The target is a DUF4145 domain-containing protein from a Rhodanobacter species: MPVNEAPEHVDLSVAKAFIDGLDVLQVKKWTLAAGSFRTALDRATKILWDEPKDGVKAPQTLAARIKELGPRMGIAQSLIEWANNVRVVGNEIHELGEVSEEDAMDAAHFTEMFLIYTFTLPRQVADFRVRRKP

Our starting design is an 85-residue minibinder: HKKRRKFFSEEDRERLLKPFDTALTVFIFLAQQEAKKKGEPVSAEDAIEEAAKLVKETYPELLDDDEAREAFEEAVERIVRRFKR

Computed backbone of the complex, before any changes:
Amino acid sequence: MPVNEAPEHVDLSVAKAFIDGLDVLQVKKWTLAAGSFRTALDRATKILWDEPKDGVKAPQTLAARIKELGPRMGIAQSLIEWANNVRVVGNEIHELGEVSEEDAMDAAHFTEMFLIYTFTLPRQVADFRVRRKP
Amino acid sequence: HKKRRKFFSEEDRERLLKPFDTALTVFIFLAQQEAKKKGEPVSAEDAIEEAAKLVKETYPELLDDDEAREAFEEAVERIVRRFKR
């Protein structure tokens, strides 16, 4: 079977959680997969907050970080909504509901696109700009 | 006297195409999700067209010379071919 991978330039700790989610998804453990994708976002949003930039501490909850990360990074509201959807789906492990296959697959896709937009694409654009400059 | 359009290698070409392919991938997904929310599925061609528009709007500085614009058009063509299978 194909080996699961994370998008390029994603922080190693984030990539680990994302790949774990894909591995669990392959064995049809939908709720556990969604939890792993939530963990990937928890780690990602802490790193993306970039506290050294201005010394402002990251909010302690994932919900607050997602809410404030858009204005802080200047990223599209749709992407923030993707992250919030993955957070909500991943929290269902502690609720009465189970995560469906469709919701787990959506969580995987939303998480992947979030990571590409926030880690992969900015690095590729930066690399593109450096290569074109003398 | 020789004709040389420009120096290129497969590695150089791939580096020019990579950010465009990545951005198009994300923006196609965005277009498809927005259409799904409206209950109006979008064709692959329309999603690609919308994504191309978003790349131009989001990263205009990547398209500031002819070589970059050619790479962008190539990236779009590659994605179109991928969806015509």

The site is mostly helical. The binder's first helix lies along a hydrophobic strip of the target that includes Trp82, Phe110, Met113, Tyr117, Leu121 and Phe128. Around it sit the target's charged Glu8, Glu81, Arg129 and Arg132. Every structure here, and every verdict on binding, comes from computation rather than experiment. Each variant is built on the best design so far, which we call the baseline.

## Variant 1

We change phenylalanine 29 to leucine, leucine 30 to glycine and aspartate 65 to leucine. Predicted binding is greatly reduced, and no reliable complex emerges. In the baseline, binder Phe29 and Leu30 both lean on target Trp82, while Asp65 pairs with target Arg132. Glycine can also destabilize a helix, but we cannot separate these causes.

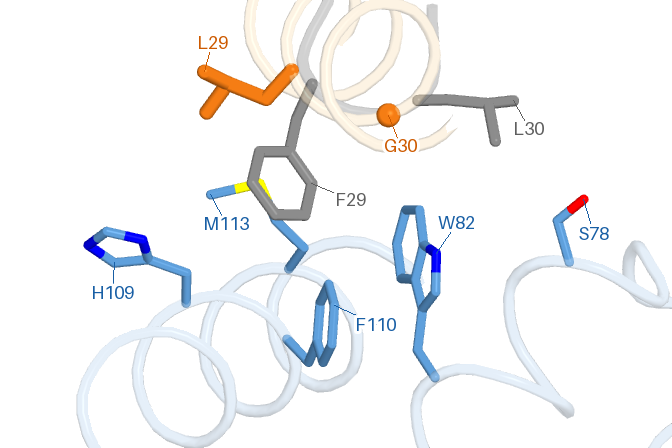
Phe29 to leucine and Leu30 to glycine, overlaid on the earlier pose near Trp82 and Phe110, with old side chains gray, new ones orange and target residues blue. Only one of the repeated predictions is pictured each time, with dashes for its possible hydrogen bonds; the description keeps to bonds found in a majority of the models.

## Variant 2

Alanine 68 to serine, in the binder's third helix, leaves predicted binding essentially unchanged. Either small side chain only grazes target Phe128 and Arg132, so we keep the baseline.

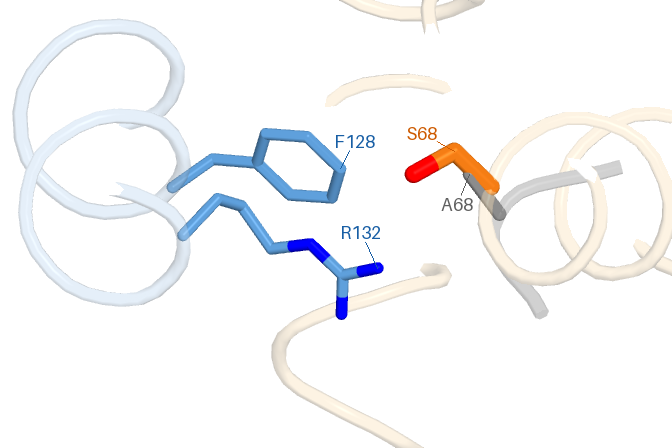
Ala68 to serine, beside target Phe128 and Arg132.

## Variant 3

Arginine 15 to methionine, in the first helix, is expected to help. The arginine hardly reaches target Arg131, whereas methionine rests against it. Plausibly, this removes a positive charge near another and offers a nonpolar partner for the target side chain's carbon stem. This becomes the baseline.

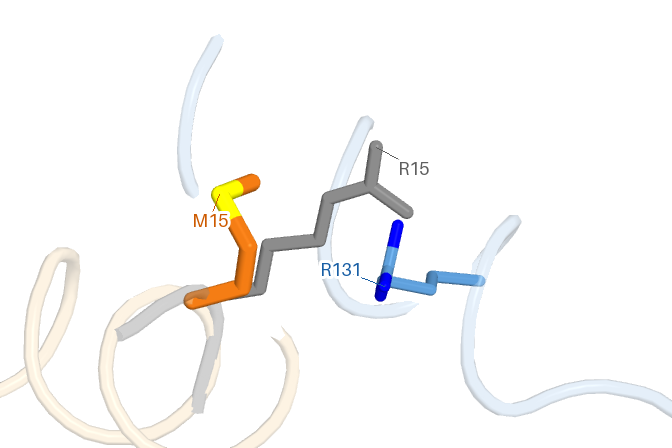
Arg15 to methionine, beside target Arg131.

## Variant 4

Leucine 62 to isoleucine is expected to hurt. From a binder loop, leucine nestles against target Val125 and Phe128. Isoleucine makes no lasting contact, and binder Asp12 loses its salt bridge to target Arg131. The two side chains are equally large, so branching nearer the backbone probably spoils the fit.

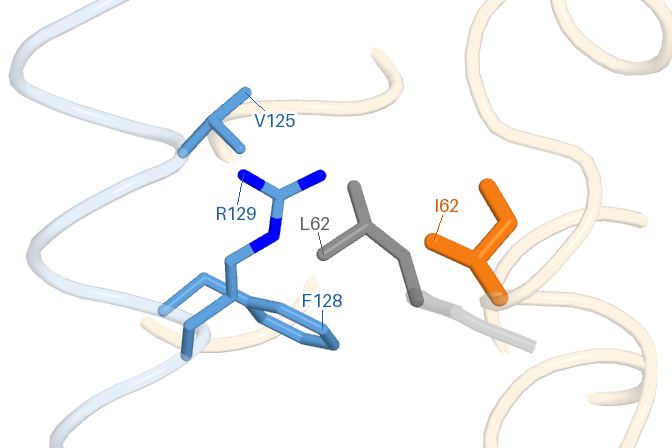
Leu62 to isoleucine, near target Val125, Phe128 and Arg129.

## Variant 5

With phenylalanine 27 to leucine, leucine 30 to phenylalanine and glutamate 61 to leucine, we get a variant expected to be a much weaker binder. It has no dependable placement. The original residues meet target Tyr117, Trp82 and Arg129, respectively, so the mutations reshape hydrophobic contacts and remove a salt bridge all at once.

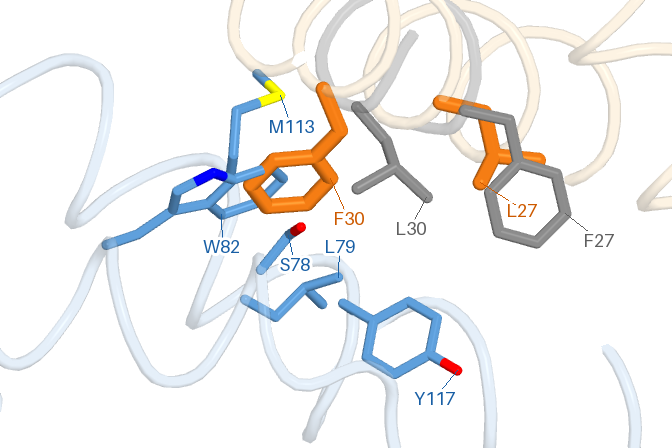
Phe27 to leucine and Leu30 to phenylalanine, overlaid on the earlier pose near target Tyr117 and Trp82.

## Variant 6

Next come lysine 37 to glutamate, glutamate 67 to alanine and alanine 68 to serine. The predicted effect is negative. Position 37 now faces target Glu81 with a like charge instead of a salt bridge. Target Arg132 loses both its pairing with binder Glu67 and its contact with binder Leu16. Since the serine was neutral alone, the charge changes are the likelier cause.

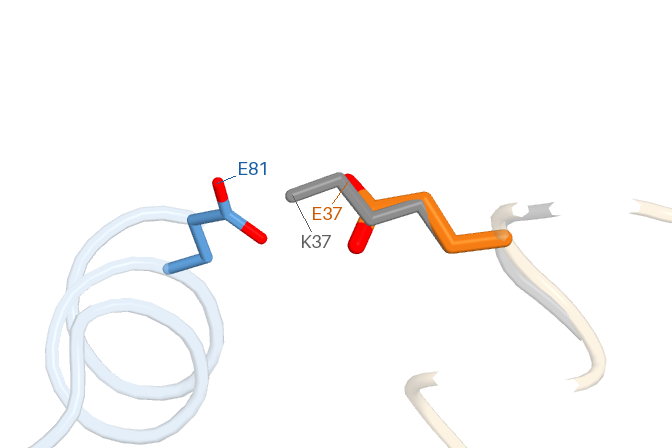
Lys37 to glutamate, beside target Glu81.

## Variant 7

Leucine 30 to isoleucine, glutamine 33 to phenylalanine and leucine 62 to lysine together score far below the baseline. Positions 30 and 33 retain their target partners, and isoleucine adds Leu79. Lys62, however, gives up target Phe128 and brings positive charge close to Arg129, making it a reasonable suspect. Binder Phe20 and Thr25 also lose contact.

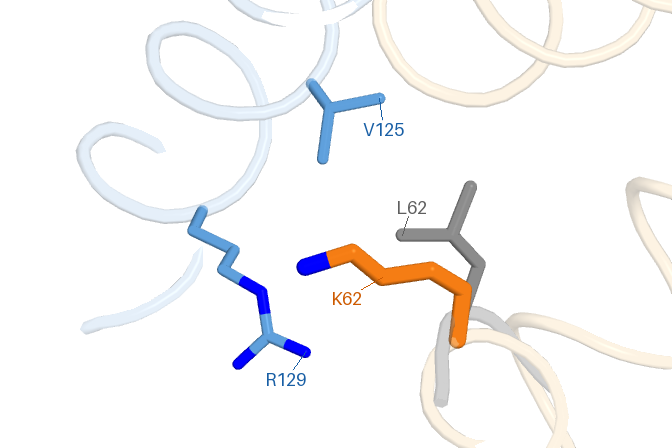
Leu62 to lysine near target Val125 and Arg129, with the old binder overlaid on the new pose.

## Variant 8

We try leucine 16 to alanine, leucine 30 to tyrosine and lysine 37 to methionine. Predicted binding is reduced. Tyrosine extends beyond target Trp82 to Ser78 and Leu79, but Ala16 no longer reaches Arg132 and Met37 cannot pair with Glu81. Binder Glu34 also loses its hydrogen bond to Ser78. The added bulk apparently does not offset these losses.

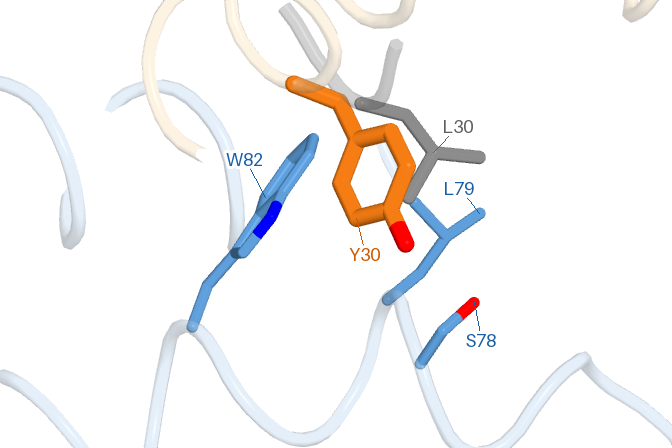
Leu30 to tyrosine, near target Ser78, Leu79 and Trp82.

## Variant 9

For lysine 18 to threonine, alanine 23 to isoleucine and glutamate 61 to tryptophan, the predicted effect is strongly negative. Salt bridges to target Glu8 and Arg129 disappear. The larger residues at 23 and 61 pick up target Tyr117 and Val125, respectively, but the binder shifts and sheds other contacts along its first helix. Crowding and lost charge pairing could both contribute.

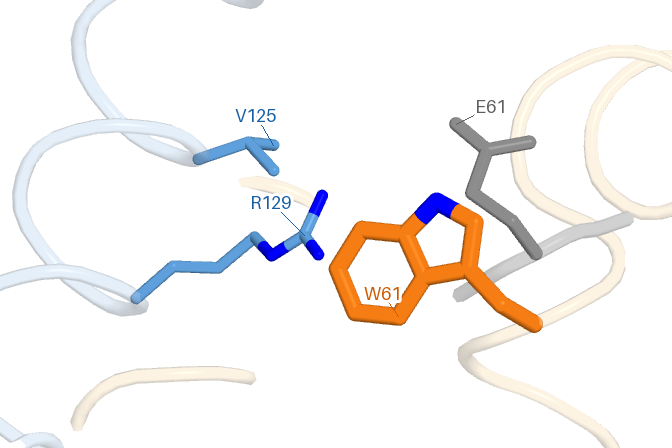
Glu61 to tryptophan near target Val125 and Arg129, with the old binder overlaid on the new pose.

## Variant 10

Alanine 23 to histidine, on its own, is expected to hurt badly. Alanine sits against target Leu121, and with histidine the complex cannot be placed with confidence. A polar ring probably cannot fit this tight hydrophobic spot, which suggests that isoleucine may have crowded it too.

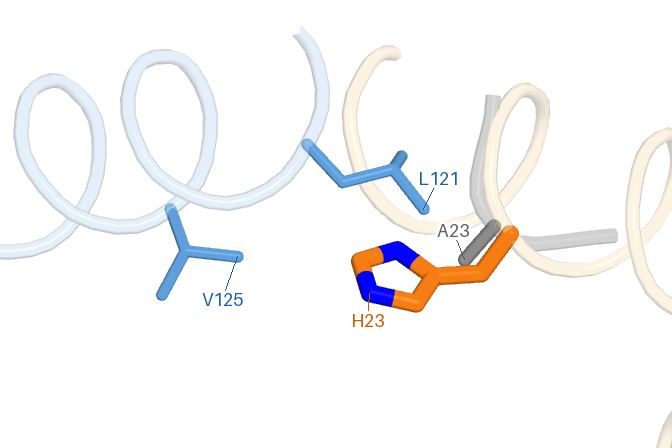
Ala23 to histidine, near target Leu121 and Val125.

## Variant 11

Here we combine methionine 15 to arginine, glutamine 33 to glutamate and glutamate 67 to isoleucine. The variant scores far below the baseline. Arg15 touches target Phe128 but puts like charge beside Arg131, undoing our earlier gain. Glu33 carries a charge against target Trp82 and Phe110, and Ile67 abandons the salt bridge to Arg132. Each could contribute.

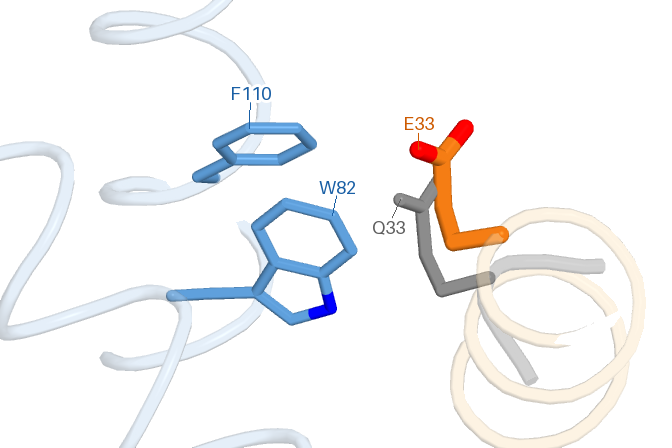
Gln33 to glutamate, beside target Trp82 and Phe110.

## Variant 12

Phenylalanine 29 to leucine, tyrosine 59 to alanine and aspartate 65 to asparagine give what is expected to be a far weaker binder, with no trustworthy pose. The mutations remove the ring beside target Trp82 and Phe110, the ring covering Leu121 and Val125, and a charge paired with Arg132. As in variant 1, positions 29 and 65 change together, so neither can be singled out.

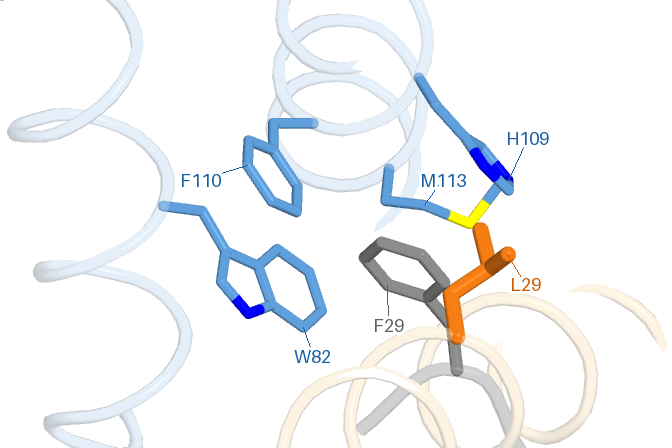
Phe29 to leucine, overlaid on the earlier pose near target Trp82, His109, Phe110 and Met113.

## Variant 13

Now take lysine 6 to arginine, proline 19 to valine and glutamate 61 to aspartate. Predicted binding is improved, and we carry all three forward. Lys6 had no stable partner, but Arg6 hydrogen-bonds to the backbone of target Arg131, bonds to Arg132 through its own backbone, and touches Pro134. Binder Phe7, Ser9 and Asp12 gain polar contacts with those target arginines, while binder Leu16, Phe20 and Glu67 lose contacts.

Val19 keeps target Gln124 but leaves Phe128, and Asp61 preserves the salt bridge to Arg129. The newly anchored loop may explain the gain, as may removing a proline from a helix, but no mutation is tested alone.

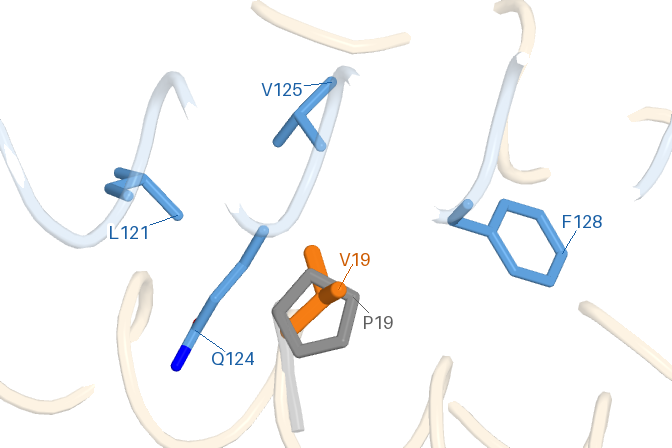
Pro19 to valine, near target Leu121, Gln124, Val125 and Phe128.

## Variant 14

Arginine 5 to glutamine scores about level with the new baseline. Although next to binder Arg6, neither residue engages the target consistently, and we leave the mutation behind.

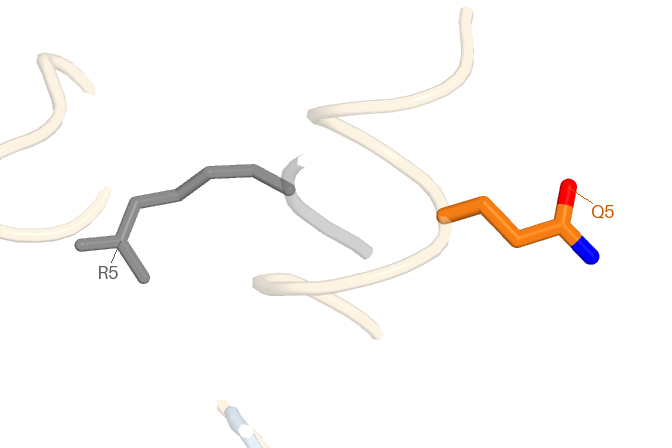
Arg5 to glutamine, with the old binder overlaid on the new pose and no target residue close enough to draw.

## Variant 15

The predicted effect of threonine 58 to glutamate, in the second helix, is neutral. Threonine has no regular target partner, and glutamate only brushes target Tyr117. Binder Arg5 gains contact with target Pro134, but the baseline stays.

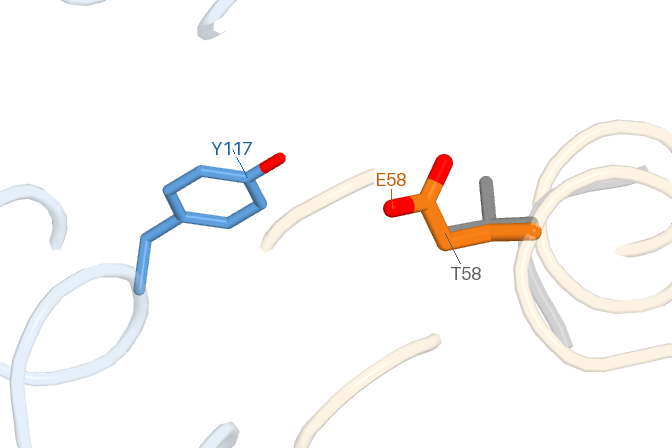
Thr58 to glutamate, near target Tyr117.

## Variant 16

With phenylalanine 8 to tyrosine, leucine 30 to isoleucine and threonine 58 to glutamate, predicted binding is about the same. Tyr8 settles more fully against target Phe128, and Ile30 still meets Trp82. Binder Asp61 gains a backbone hydrogen bond to target Arg132, while binder Phe7, Ser9 and Asp12 lose polar contacts. We keep the baseline, noting that isoleucine seems tolerable at 30 and is unlikely to explain variant 7 alone.

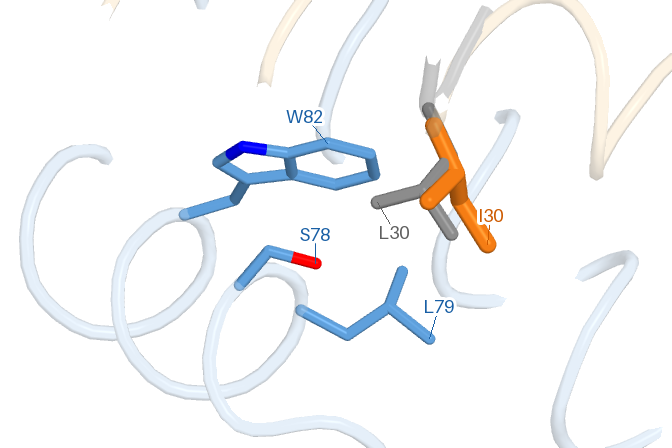
Leu30 to isoleucine, near target Ser78, Leu79 and Trp82.

## Variant 17

Serine 9 to aspartate is expected neither to help nor to hurt. A hydrogen bond to target Arg131 becomes a salt bridge, and binder Arg4 gains contact with Pro134. With binder Asp12 already paired to Arg131, another acid may add little. Serine stays.

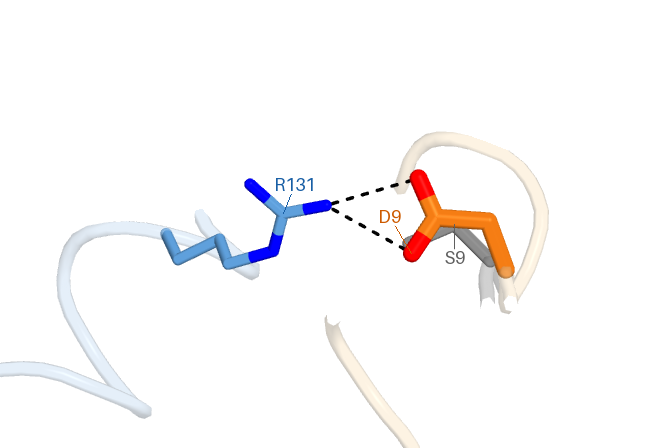
Ser9 to aspartate, beside target Arg131.

## Variant 18

Phenylalanine 29 to alanine leaves predicted binding roughly unchanged, so the baseline stands. Alanine keeps target Trp82 and Met113 but loses His109 and Phe110. The contacts do not explain why losing the ring costs so little. The result does suggest looking to the accompanying mutations for the losses in variants 1 and 12.

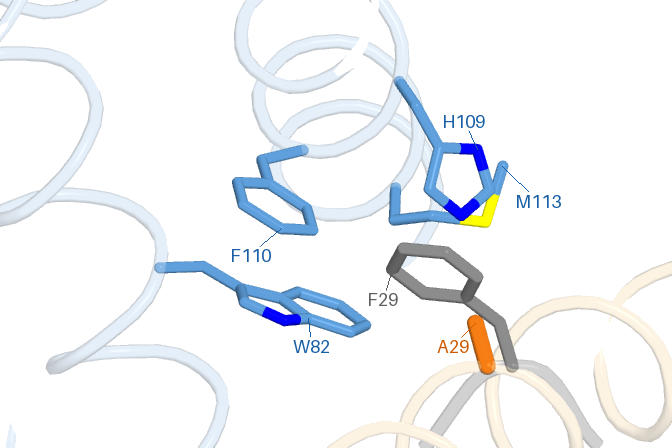
Phe29 to alanine, near target Trp82, His109, Phe110 and Met113.

## What this target wants

The best design is variant 13, which carries Arg6, Met15, Val19 and Asp61. It scores far above the start and has a confidently modelled interface.

Its sequence is: HKKRRRFFSEEDREMLLKVFDTALTVFIFLAQQEAKKKGEPVSAEDAIEEAAKLVKETYPDLLDDDEAREAFEEAVERIVRRFKR

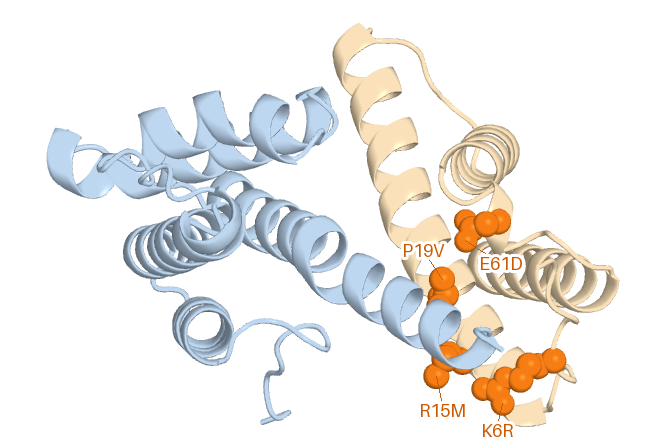
The final complex, with the target pale blue, the binder pale orange and side chains that differ from the start as orange spheres.

The predictions favor a well-fitted hydrophobic center. The clearest evidence supports a small alanine at binder position 23 against target Leu121, leucine at 62 against Val125 and Phe128, and methionine rather than arginine at 15 beside Arg131. Binder Val26, Phe27 and Tyr59 cover more of the strip, though none is tested alone. Leucine or isoleucine suits position 30 against target Trp82, while the ring at 29 appears dispensable.

Around that center, the favored designs complement the target's charges: binder Lys18 and Lys37 face Glu8 and Glu81, and acids at 12, 61 and 65 face the arginines at 129, 131 and 132. Binder Arg6 and its loop add hydrogen bonds, though evidence for these polar contacts comes mostly from combined mutations. The predictions argue against bulk at 23, isoleucine at 62, like charges facing each other, and trading salt bridges for larger nonpolar contacts.